The target is keto-hydroxyglutarate-aldolase/keto-deoxy-phosphogluconate aldolase from Cyanophyceae.

Target sequence: MSNVQVSICIDDAHLSQIEQIAQKLQSSGMKVTQTLANIGIINGSISSEQLNHIAQIEGVETVERQQTYQLNPPSSHIQ

Starting antibody Fv, numbered sequentially along each chain: VH: EVQLVESGGGLVQPGGSLRLSCAASGFDLSLRPMHWVRQAPGKGLEWVASIFLLRGSTSYADSVKGRFTISADTSKNTAYLQMNSLRAEDTAVYYCARTPKAFAFLGGPSYLFLYWGQGTLVTVSS VL: DIQMTQSPSSLSASVGDRVTITCRASQSIDGELAWYQQKPGKAPKLLIYSDYLLRSGVPSRFSGSRSGTDFTLTISSLQPEDFATYYCQQADGSGIYTFGQGTKVEIK

Predicted structure:
Amino acid sequence: MSNVQVSICIDDAHLSQIEQIAQKLQSSGMKVTQTLANIGIINGSISSEQLNHIAQIEGVETVERQQTYQLNPPSSHIQ
Amino acid sequence: EVQLVESGGGLVQPGGSLRLSCAASGFDLSLRPMHWVRQAPGKGLEWVASIFLLRGSTSYADSVKGRFTISADTSKNTAYLQMNSLRAEDTAVYYCARTPKAFAFLGGPSYLFLYWGQGTLVTVSS
Amino acid sequence: DIQMTQSPSSLSASVGDRVTITCRASQSIDGELAWYQQKPGKAPKLLIYSDYLLRSGVPSRFSGSRSGTDFTLTISSLQPEDFATYYCQQADGSGIYTFGQGTKVEIK
Repeated sequence: MSNVQVSICIDDAHLSQIEQIAQKLQSSGMKVTQTLANIGIINGSISSEQLNHIAQIEGVETVERQQTYQLNPPSSHIQ
Repeated sequence: EVQLVESGGGLVQPGGSLRLSCAASGFDLSLRPMHWVRQAPGKGLEWVASIFLLRGSTSYADSVKGRFTISADTSKNTAYLQMNSLRAEDTAVYYCARTPKAFAFLGGPSYLFLYWGQGTLVTVSS
Repeated sequence: DIQMTQSPSSLSASVGDRVTITCRASQSIDGELAWYQQKPGKAPKLLIYSDYLLRSGVPSRFSGSRSGTDFTLTISSLQPEDFATYYCQQADGSGIYTFGQGTKVEIK
């Protein structure tokens, strides 16, 4: 059992409920470190055993593991 | 509600051209990568093209490179596939698809096709 | 280029059976793998992403796993609504997307 760093992508229909979803993620065992409300992303950490549970929460579009830090600007999809 | 609606399919002769449209609603096209995936009758799925508006980039399958062009009009929230020099093997149902929100601030391209349209049939036949 | 080979190409099974579909990459994949379900006359639907994460609303009888270049989709107890064709899909980091050829699951 180990904690993993994750980014939670919130679907467009639930963007206005992102704070409520963040609270539900916390009560499901996620340590929320950042909420990017404008783009619908919630960052944090959770046990790897809970990933499928939080992926089923209403409004969660995808759960993605954060990658190890890299030099990001050359690979950014912002032009 | 996210919706993708393809249009513009039809019957065309070999060597001809056709432009497909994918009208998007429920999200801002300028913020999401968009893709075309096709399926020949009775066959499997084949990725065709992608446009990544935030990156300003496009990519194409080798089978269509040089003949097809993917584009988008953000003012109409619509993506397009311009198909030139059509061949019989281009006969397929063409789907447009959308990936998840990009993790632009974290890096890495999205690989998932979360939402799909209903498809539009292109038949290339004499 | 990375090729994705699915096996079997088709199978027939009874309701309640455990069904396993395998997808093999021709070389190591840096990215993660997705599984799609497609019913006749319909567009594909995303089922599993990141090798094993279920999309919201997908029943828990579906599961995915990875071992090296082998990826597996399992249906623990096949239901009548699971009649469909299943595809794996990967992206190679260069903006190229590859699907497996599909596995048709028929319910007896």

All the structures and binding effects described here are computed predictions rather than measurements.

## Step 1: Four loop positions

Problem: Is heavy-chain Leu54Ile/Leu106Arg/Gly107Arg with light-chain Leu54Tyr predicted to bind more poorly than the starting antibody?

Solution: Yes, so the start remains the parent sequence. Light-chain Leu54 makes backbone hydrogen bonds to target Asn52 and Gln56, while the heavy-chain positions make little or no contact. The variant cannot be placed reliably, leaving the cause open.

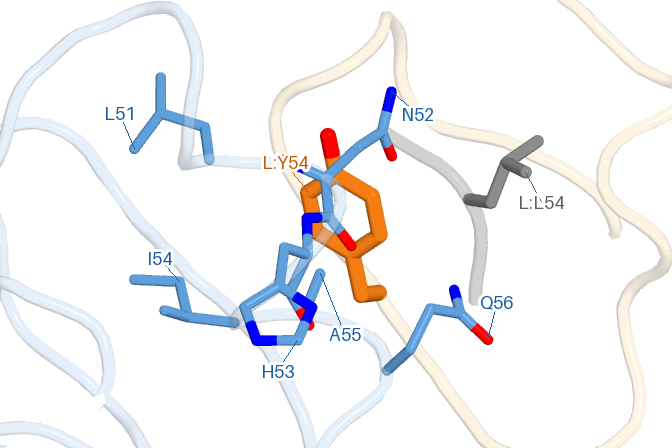
Light-chain Leu54Tyr overlaid on the parent's pose near target Asn52 and Gln56, with the old side chain gray, the new one orange and target residues blue. These views use one predicted model apiece and draw its polar contacts as dashes; only those that persist from model to model count as bonds in the text.

## Step 2: Heavy-chain Lys101

Problem: Might heavy-chain Lys101Met be expected to weaken binding?

Solution: No; binding should be similar, and lysine stays. Methionine gives up packing against target Cys9, a salt bridge to Asp12 and a hydrogen bond to the Ile39 backbone. In a shifted pose it rests against target Ile39 and Ile41, while heavy-chain Pro100 and Leu112 reach target Cys9 and Thr62. The new packing may offset the lost polar bonds.

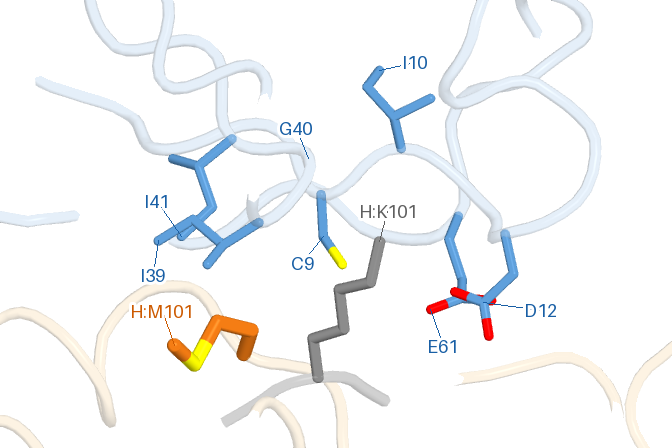
Heavy-chain Lys101Met beside target Cys9, Asp12, Ile39 and Ile41.

## Step 3: Heavy-chain Arg55

Problem: Does heavy-chain Arg55Ser enhance predicted binding?

Solution: No, it is about the same, and the parent sequence stands. Arginine only grazes target His77 and Gln79, so serine's lack of contact probably costs little.

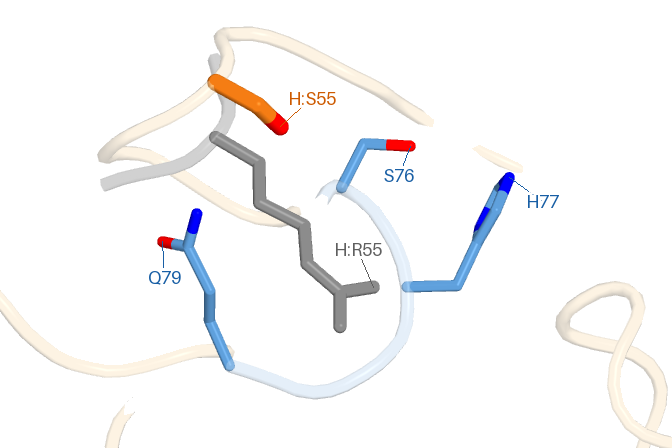
Heavy-chain Arg55Ser near target His77 and Gln79.

## Step 4: Two heavy-chain loops

Problem: Is heavy-chain Gly56Tyr/Phe103Gln/Ala104Glu a better predicted binder than the parent sequence?

Solution: No, it is far poorer and is dropped. Of the original residues, only Phe103 makes steady contact, against target Ser7 and Ile41. Losing its hydrophobic ring could hurt, but with simultaneous mutations and no dependable pose, that is conjecture.

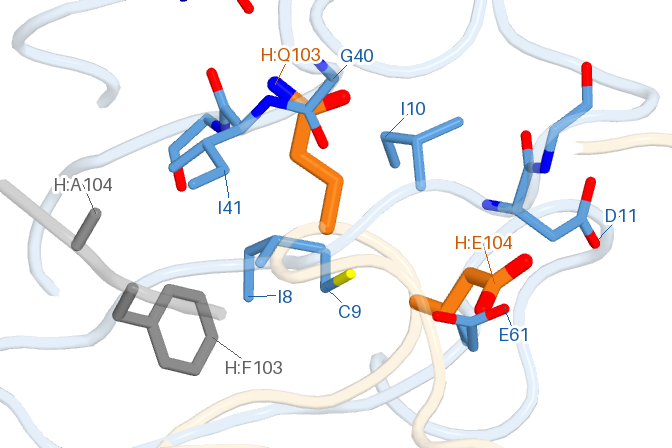
Heavy-chain Phe103Gln/Ala104Glu overlaid on the parent's pose near target Cys9, Asp12 and Ile41.

## Step 5: Light-chain Ser56

Problem: Does light-chain Ser56Trp raise, lower or preserve predicted binding?

Solution: It raises it, and joins the parent sequence. Serine merely brushes the target around Gln56. With a shift in pose, tryptophan hydrogen-bonds to the target's Gln56 backbone and lies against Gln56 and Glu58. Its broad ring probably covers surface that serine is too small to reach.

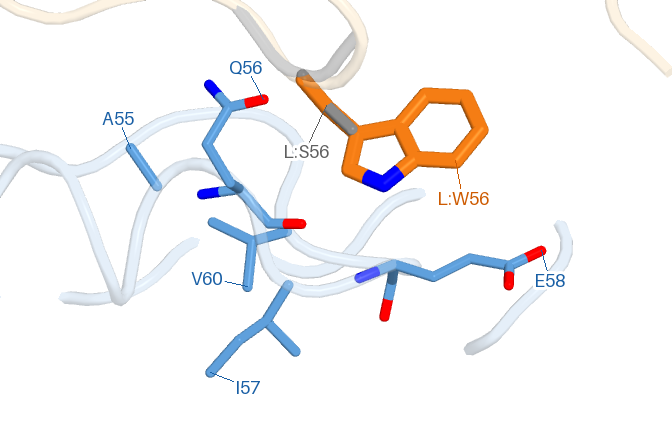
Light-chain Ser56Trp beside target Gln56, Ile57 and Glu58.

## Step 6: Heavy-chain Leu106

Problem: Is it true that heavy-chain Leu106Met weakens predicted binding?

Solution: No, it is comparable, and leucine stays. Leucine sits against target Ile41, whereas methionine only skims Ser7 and Tyr69. As the pose moves, heavy-chain Lys101 loses its hydrogen bond to target Ile39, but light-chain Glu32 gains a salt bridge to target Arg65, perhaps an even trade.

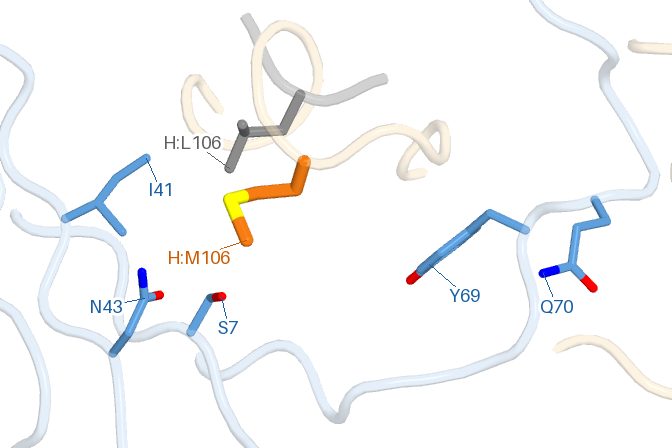
Heavy-chain Leu106Met near target Ser7, Ile41 and Tyr69.

## Step 7: Framework and loops

Problem: Might heavy-chain Ser59His with light-chain Tyr49Trp/Arg55Lys be expected to bind more poorly?

Solution: Yes, far poorer binding is expected, and nothing is kept. Light-chain Tyr49 nestles against target Thr62 and Val63 and hydrogen-bonds to the Val63 backbone. Light-chain Arg55 bonds through its backbone to target Gln56, and heavy-chain Ser59 hardly reaches the target. Tryptophan lacks tyrosine's hydroxyl and may fit badly, but there is no trustworthy pose to check.

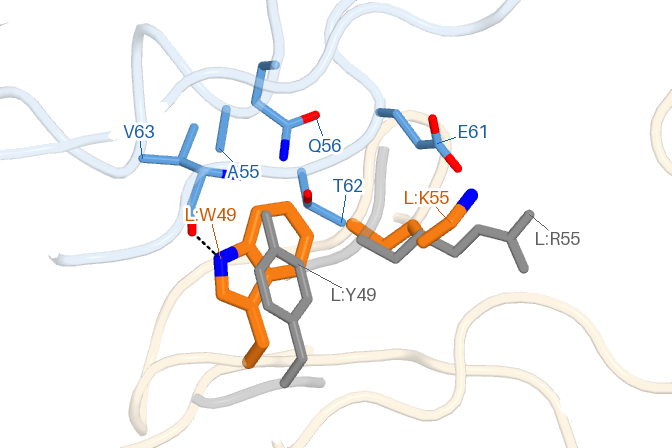
Light-chain Tyr49Trp/Arg55Lys near target Gln56, Thr62 and Val63.

## Step 8: Two aromatic positions

Problem: Does heavy-chain Tyr111Gly with light-chain Trp56Ser enhance predicted binding?

Solution: No, it reduces it, so both rings stay. Glycine loses tyrosine's contact with target Pro73, and serine loses tryptophan's hold on Gln56 and Glu58. In the altered pose, light-chain Arg55 and Gly57 also lose their backbone bonds to target Gln56. Undoing step 5 likely explains at least part of the decline.

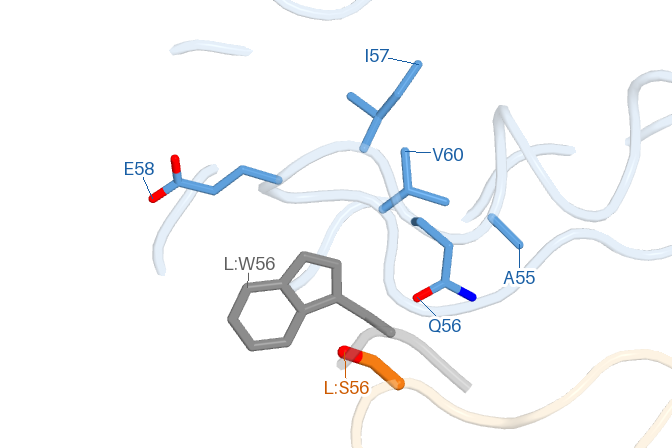
Light-chain Trp56Ser beside target Gln56 and Glu58.

## Step 9: Light-chain Tyr49

Problem: Is light-chain Tyr49Leu a better predicted binder than the parent sequence?

Solution: No, it is far poorer, and tyrosine stays. No reliable pose emerges, but this time the framework position is tested alone. Leucine is hydrophobic yet offers neither a flat ring for target Thr62 and Val63 nor a hydroxyl for the Val63 backbone, suggesting that one or both matter.

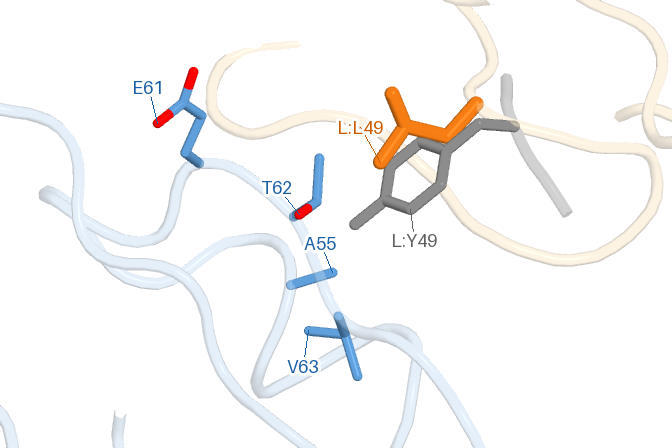
Light-chain Tyr49Leu near target Thr62 and Val63.

## Step 10: CDR-H1 and CDR-L2

Problem: Does heavy-chain Pro33Trp with light-chain Tyr52Asp/Leu53Ile raise, lower or preserve predicted binding?

Solution: It raises it, and all three carry forward. The pose shifts, and light-chain Asp52 trades packing against target Leu51 for a salt bridge to Arg65, keeping its backbone bond to Asn52. Light-chain Ile53 retains target Val63 but releases Leu51 and Asn52. Heavy-chain position 33 has no steady contact either way. The charge pair is a plausible contributor, though it is not tested alone.

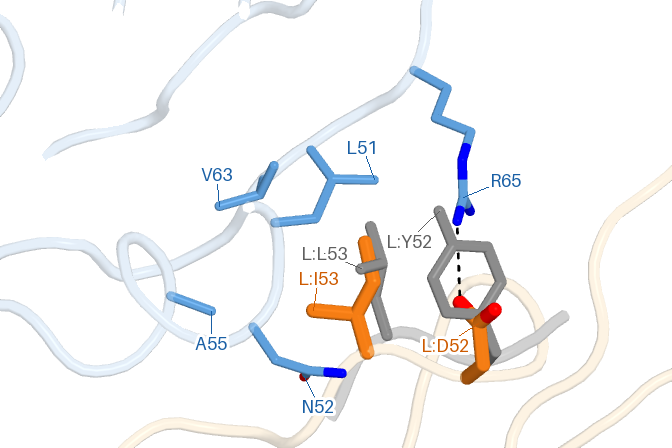
Light-chain Tyr52Asp/Leu53Ile beside target Leu51, Asn52, Val63 and Arg65.

## Step 11: Light-chain Leu54

Problem: Is it true that light-chain Leu54Trp weakens predicted binding?

Solution: Yes, and leucine stays. Tryptophan adds packing against target Asn52 and Gln56, but the pose moves and its backbone bond to Gln56 disappears. The bulky ring may pull the loop out of alignment.

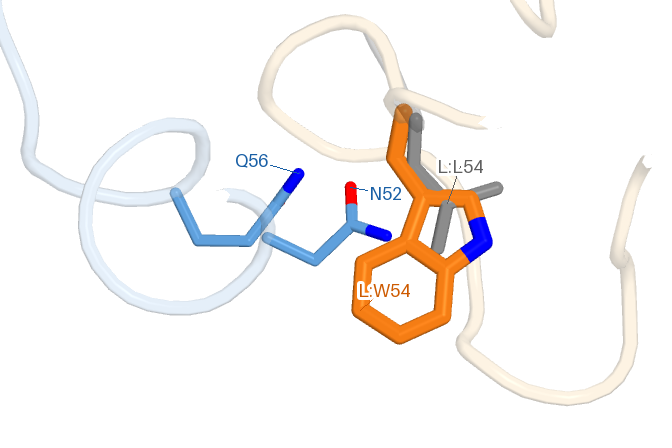
Light-chain Leu54Trp beside target Asn52 and Gln56.

## Step 12: Redistributing charge

Problem: Might heavy-chain Arg98Leu with light-chain Tyr49Lys/Asp52Phe be expected to bind more poorly?

Solution: Yes, much poorer binding is expected, and the parent sequence stands. Heavy-chain Leu98 loses the salt bridge to target Glu61, and light-chain Phe52 swaps the one to target Arg65 for contact with Leu51. Light-chain Lys49 still bonds to the target's Val63 backbone and pairs with Glu64, but loses tyrosine's packing. New contacts in the rearranged pose, including heavy-chain Arg32 with target Glu61, apparently cannot compensate.

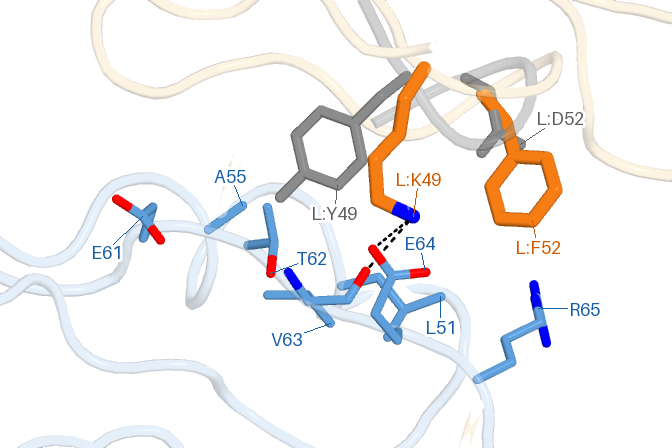
Light-chain Tyr49Lys/Asp52Phe near target Leu51, Val63, Glu64 and Arg65.

## Step 13: Two tyrosines

Problem: Does heavy-chain Phe27Tyr/Lys101Tyr enhance predicted binding?

Solution: No, it reduces it, and neither is kept. Position 27 only grazes target Asp12 with either ring. Heavy-chain Tyr101 leans on target Ile39 but forfeits the Asp12 salt bridge, perhaps without the compensation methionine finds in step 2.

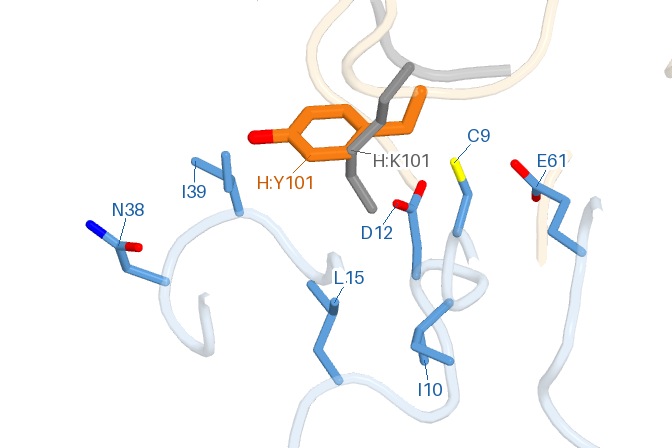
Heavy-chain Lys101Tyr beside target Asp12 and Ile39.

## Step 14: Two CDR-H3 positions

Problem: Is heavy-chain Lys101Arg/Pro109Leu a better predicted binder than the parent sequence?

Solution: Yes, and it becomes the new parent. Arginine keeps the salt bridge to target Asp12, contacts Cys9 and hydrogen-bonds to the Ile10 and Ile39 backbones, as suits a side chain rich in donors. Leucine extends proline's packing from target Glu64 to Thr62 as well. The shifted pose also separates light-chain Glu32 from target Glu64, possibly easing repulsion. Neither mutation can claim sole credit.

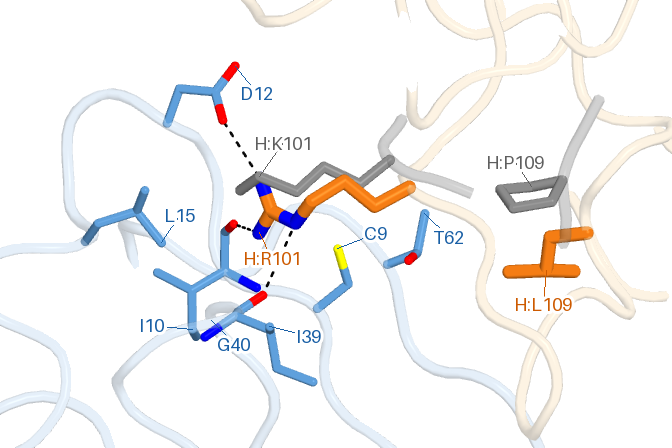
Heavy-chain Lys101Arg/Pro109Leu near target Ile10, Asp12, Ile39 and Thr62.

## Step 15: A serine and two leucines

Problem: Does heavy-chain Ser57Gly/Leu114Phe with light-chain Leu54Gln raise, lower or preserve predicted binding?

Solution: It lowers it sharply and is discarded. Heavy-chain Gly57 brushes target Pro74, and heavy-chain Phe114 adds target Thr62 to its Glu61 contact. Light-chain Gln54 keeps its backbone bonds and gains packing against target Asn52. The pose shifts and heavy-chain Leu106 leaves target Glu64, but the contacts do not explain so large a drop.

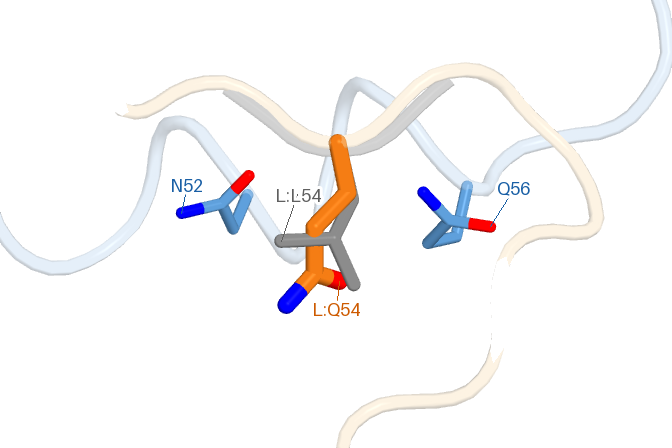
Light-chain Leu54Gln beside target Asn52 and Gln56.

## Step 16: CDR-H3 and CDR-L2

Problem: Is it true that heavy-chain Thr99Ser/Ala104Glu/Ser110Gly with light-chain Leu54Ile weakens predicted binding?

Solution: No, it strengthens it, and all four are kept. Light-chain Ile54 preserves the backbone bonds to target Asn52 and Gln56 and adds packing against Asn52. Glutamine does the same in step 15, so that contact is an incomplete explanation. The heavy-chain positions make no steady contact before or after, but may influence loop shape as the pose shifts.

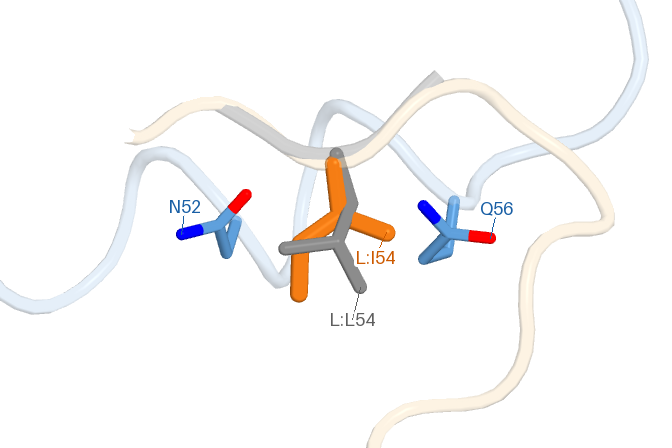
Light-chain Leu54Ile beside target Asn52 and Gln56.

## Step 17: CDR-H3 and CDR-L3

Problem: Might heavy-chain Gly107Pro with light-chain Ile96Leu be expected to bind more poorly?

Solution: No; binding should be similar, and the parent sequence stands. Proline loses only glycine's faint touch on target Glu64, and light-chain position 96 has no steady contact with either side chain.

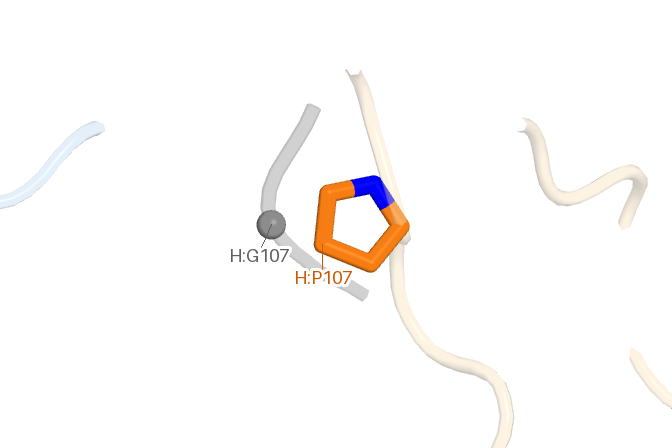
Heavy-chain Gly107Pro, with the parent overlaid on the new pose and no target residue close enough to draw.

## Step 18: Two rings and a glycine

Problem: Does heavy-chain Phe103Leu/Tyr115Met with light-chain Gly95Asn enhance predicted binding?

Solution: No, it is essentially unaltered, and nothing is kept. Leucine covers target Ile39 and Ile41 as phenylalanine does. Methionine loses tyrosine's hydrogen bond to target Glu61, possibly offset by a new salt bridge there from heavy-chain Arg32. Light-chain position 95 remains without steady contact.

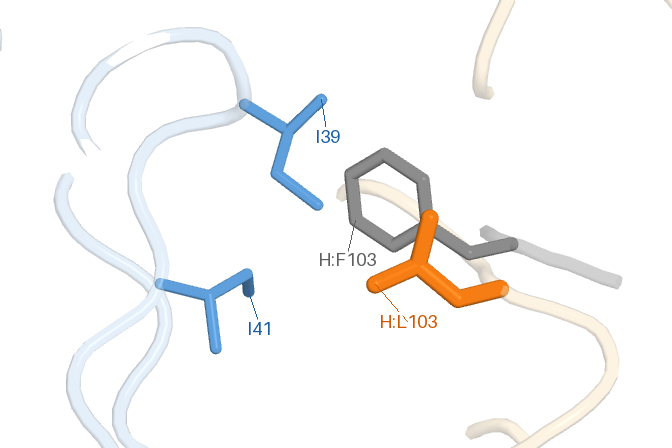
Heavy-chain Phe103Leu beside target Ile39 and Ile41.

## What the predictions favor

The best design comes from step 16 and is predicted to bind far better than the start, with a confidently modelled interface. It carries heavy-chain Pro33Trp/Thr99Ser/Lys101Arg/Ala104Glu/Pro109Leu/Ser110Gly and light-chain Tyr52Asp/Leu53Ile/Leu54Ile/Ser56Trp.

Final sequence: VH: EVQLVESGGGLVQPGGSLRLSCAASGFDLSLRWMHWVRQAPGKGLEWVASIFLLRGSTSYADSVKGRFTISADTSKNTAYLQMNSLRAEDTAVYYCARSPRAFEFLGGLGYLFLYWGQGTLVTVSS VL: DIQMTQSPSSLSASVGDRVTITCRASQSIDGELAWYQQKPGKAPKLLIYSDDIIRWGVPSRFSGSRSGTDFTLTISSLQPEDFATYYCQQADGSGIYTFGQGTKVEIK

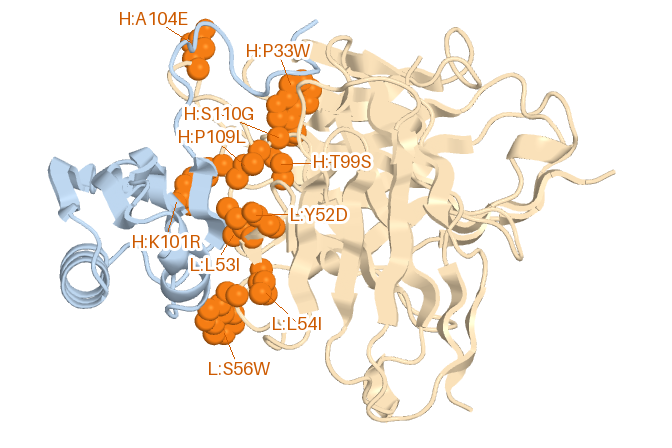
The final complex, with the target pale blue, the binder pale orange and side chains that differ from the start as orange spheres.

On the heavy chain, the predictions favor positive charge facing target Asp12 and Glu61, supplied by Arg32, Arg98 and Arg101. The last also bonds to the target backbone at Ile10, Ile39 and Gly40. Hydrophobic side chains complete this side: phenylalanine or leucine at 103 against target Ile39 and Ile41, and leucine at 109 against target Thr62 and Glu64.

On the light chain, they favor tyrosine at 49 against target Thr62 and Val63, and tryptophan at 56 across target Gln56 to Glu58, both supported by single mutations. Aspartate at 52, facing target Arg65, and isoleucine at 53 and 54 are favored only as parts of combinations. Light-chain residues 52 and 54 to 57 also provide a run of backbone hydrogen bonds with target Asn52 and Gln56 that appears worth preserving.

The predictions argue against replacing light-chain Tyr49, shrinking light-chain Trp56 to serine, putting a bulky aromatic at light-chain 54, or giving up salt bridges without compensation.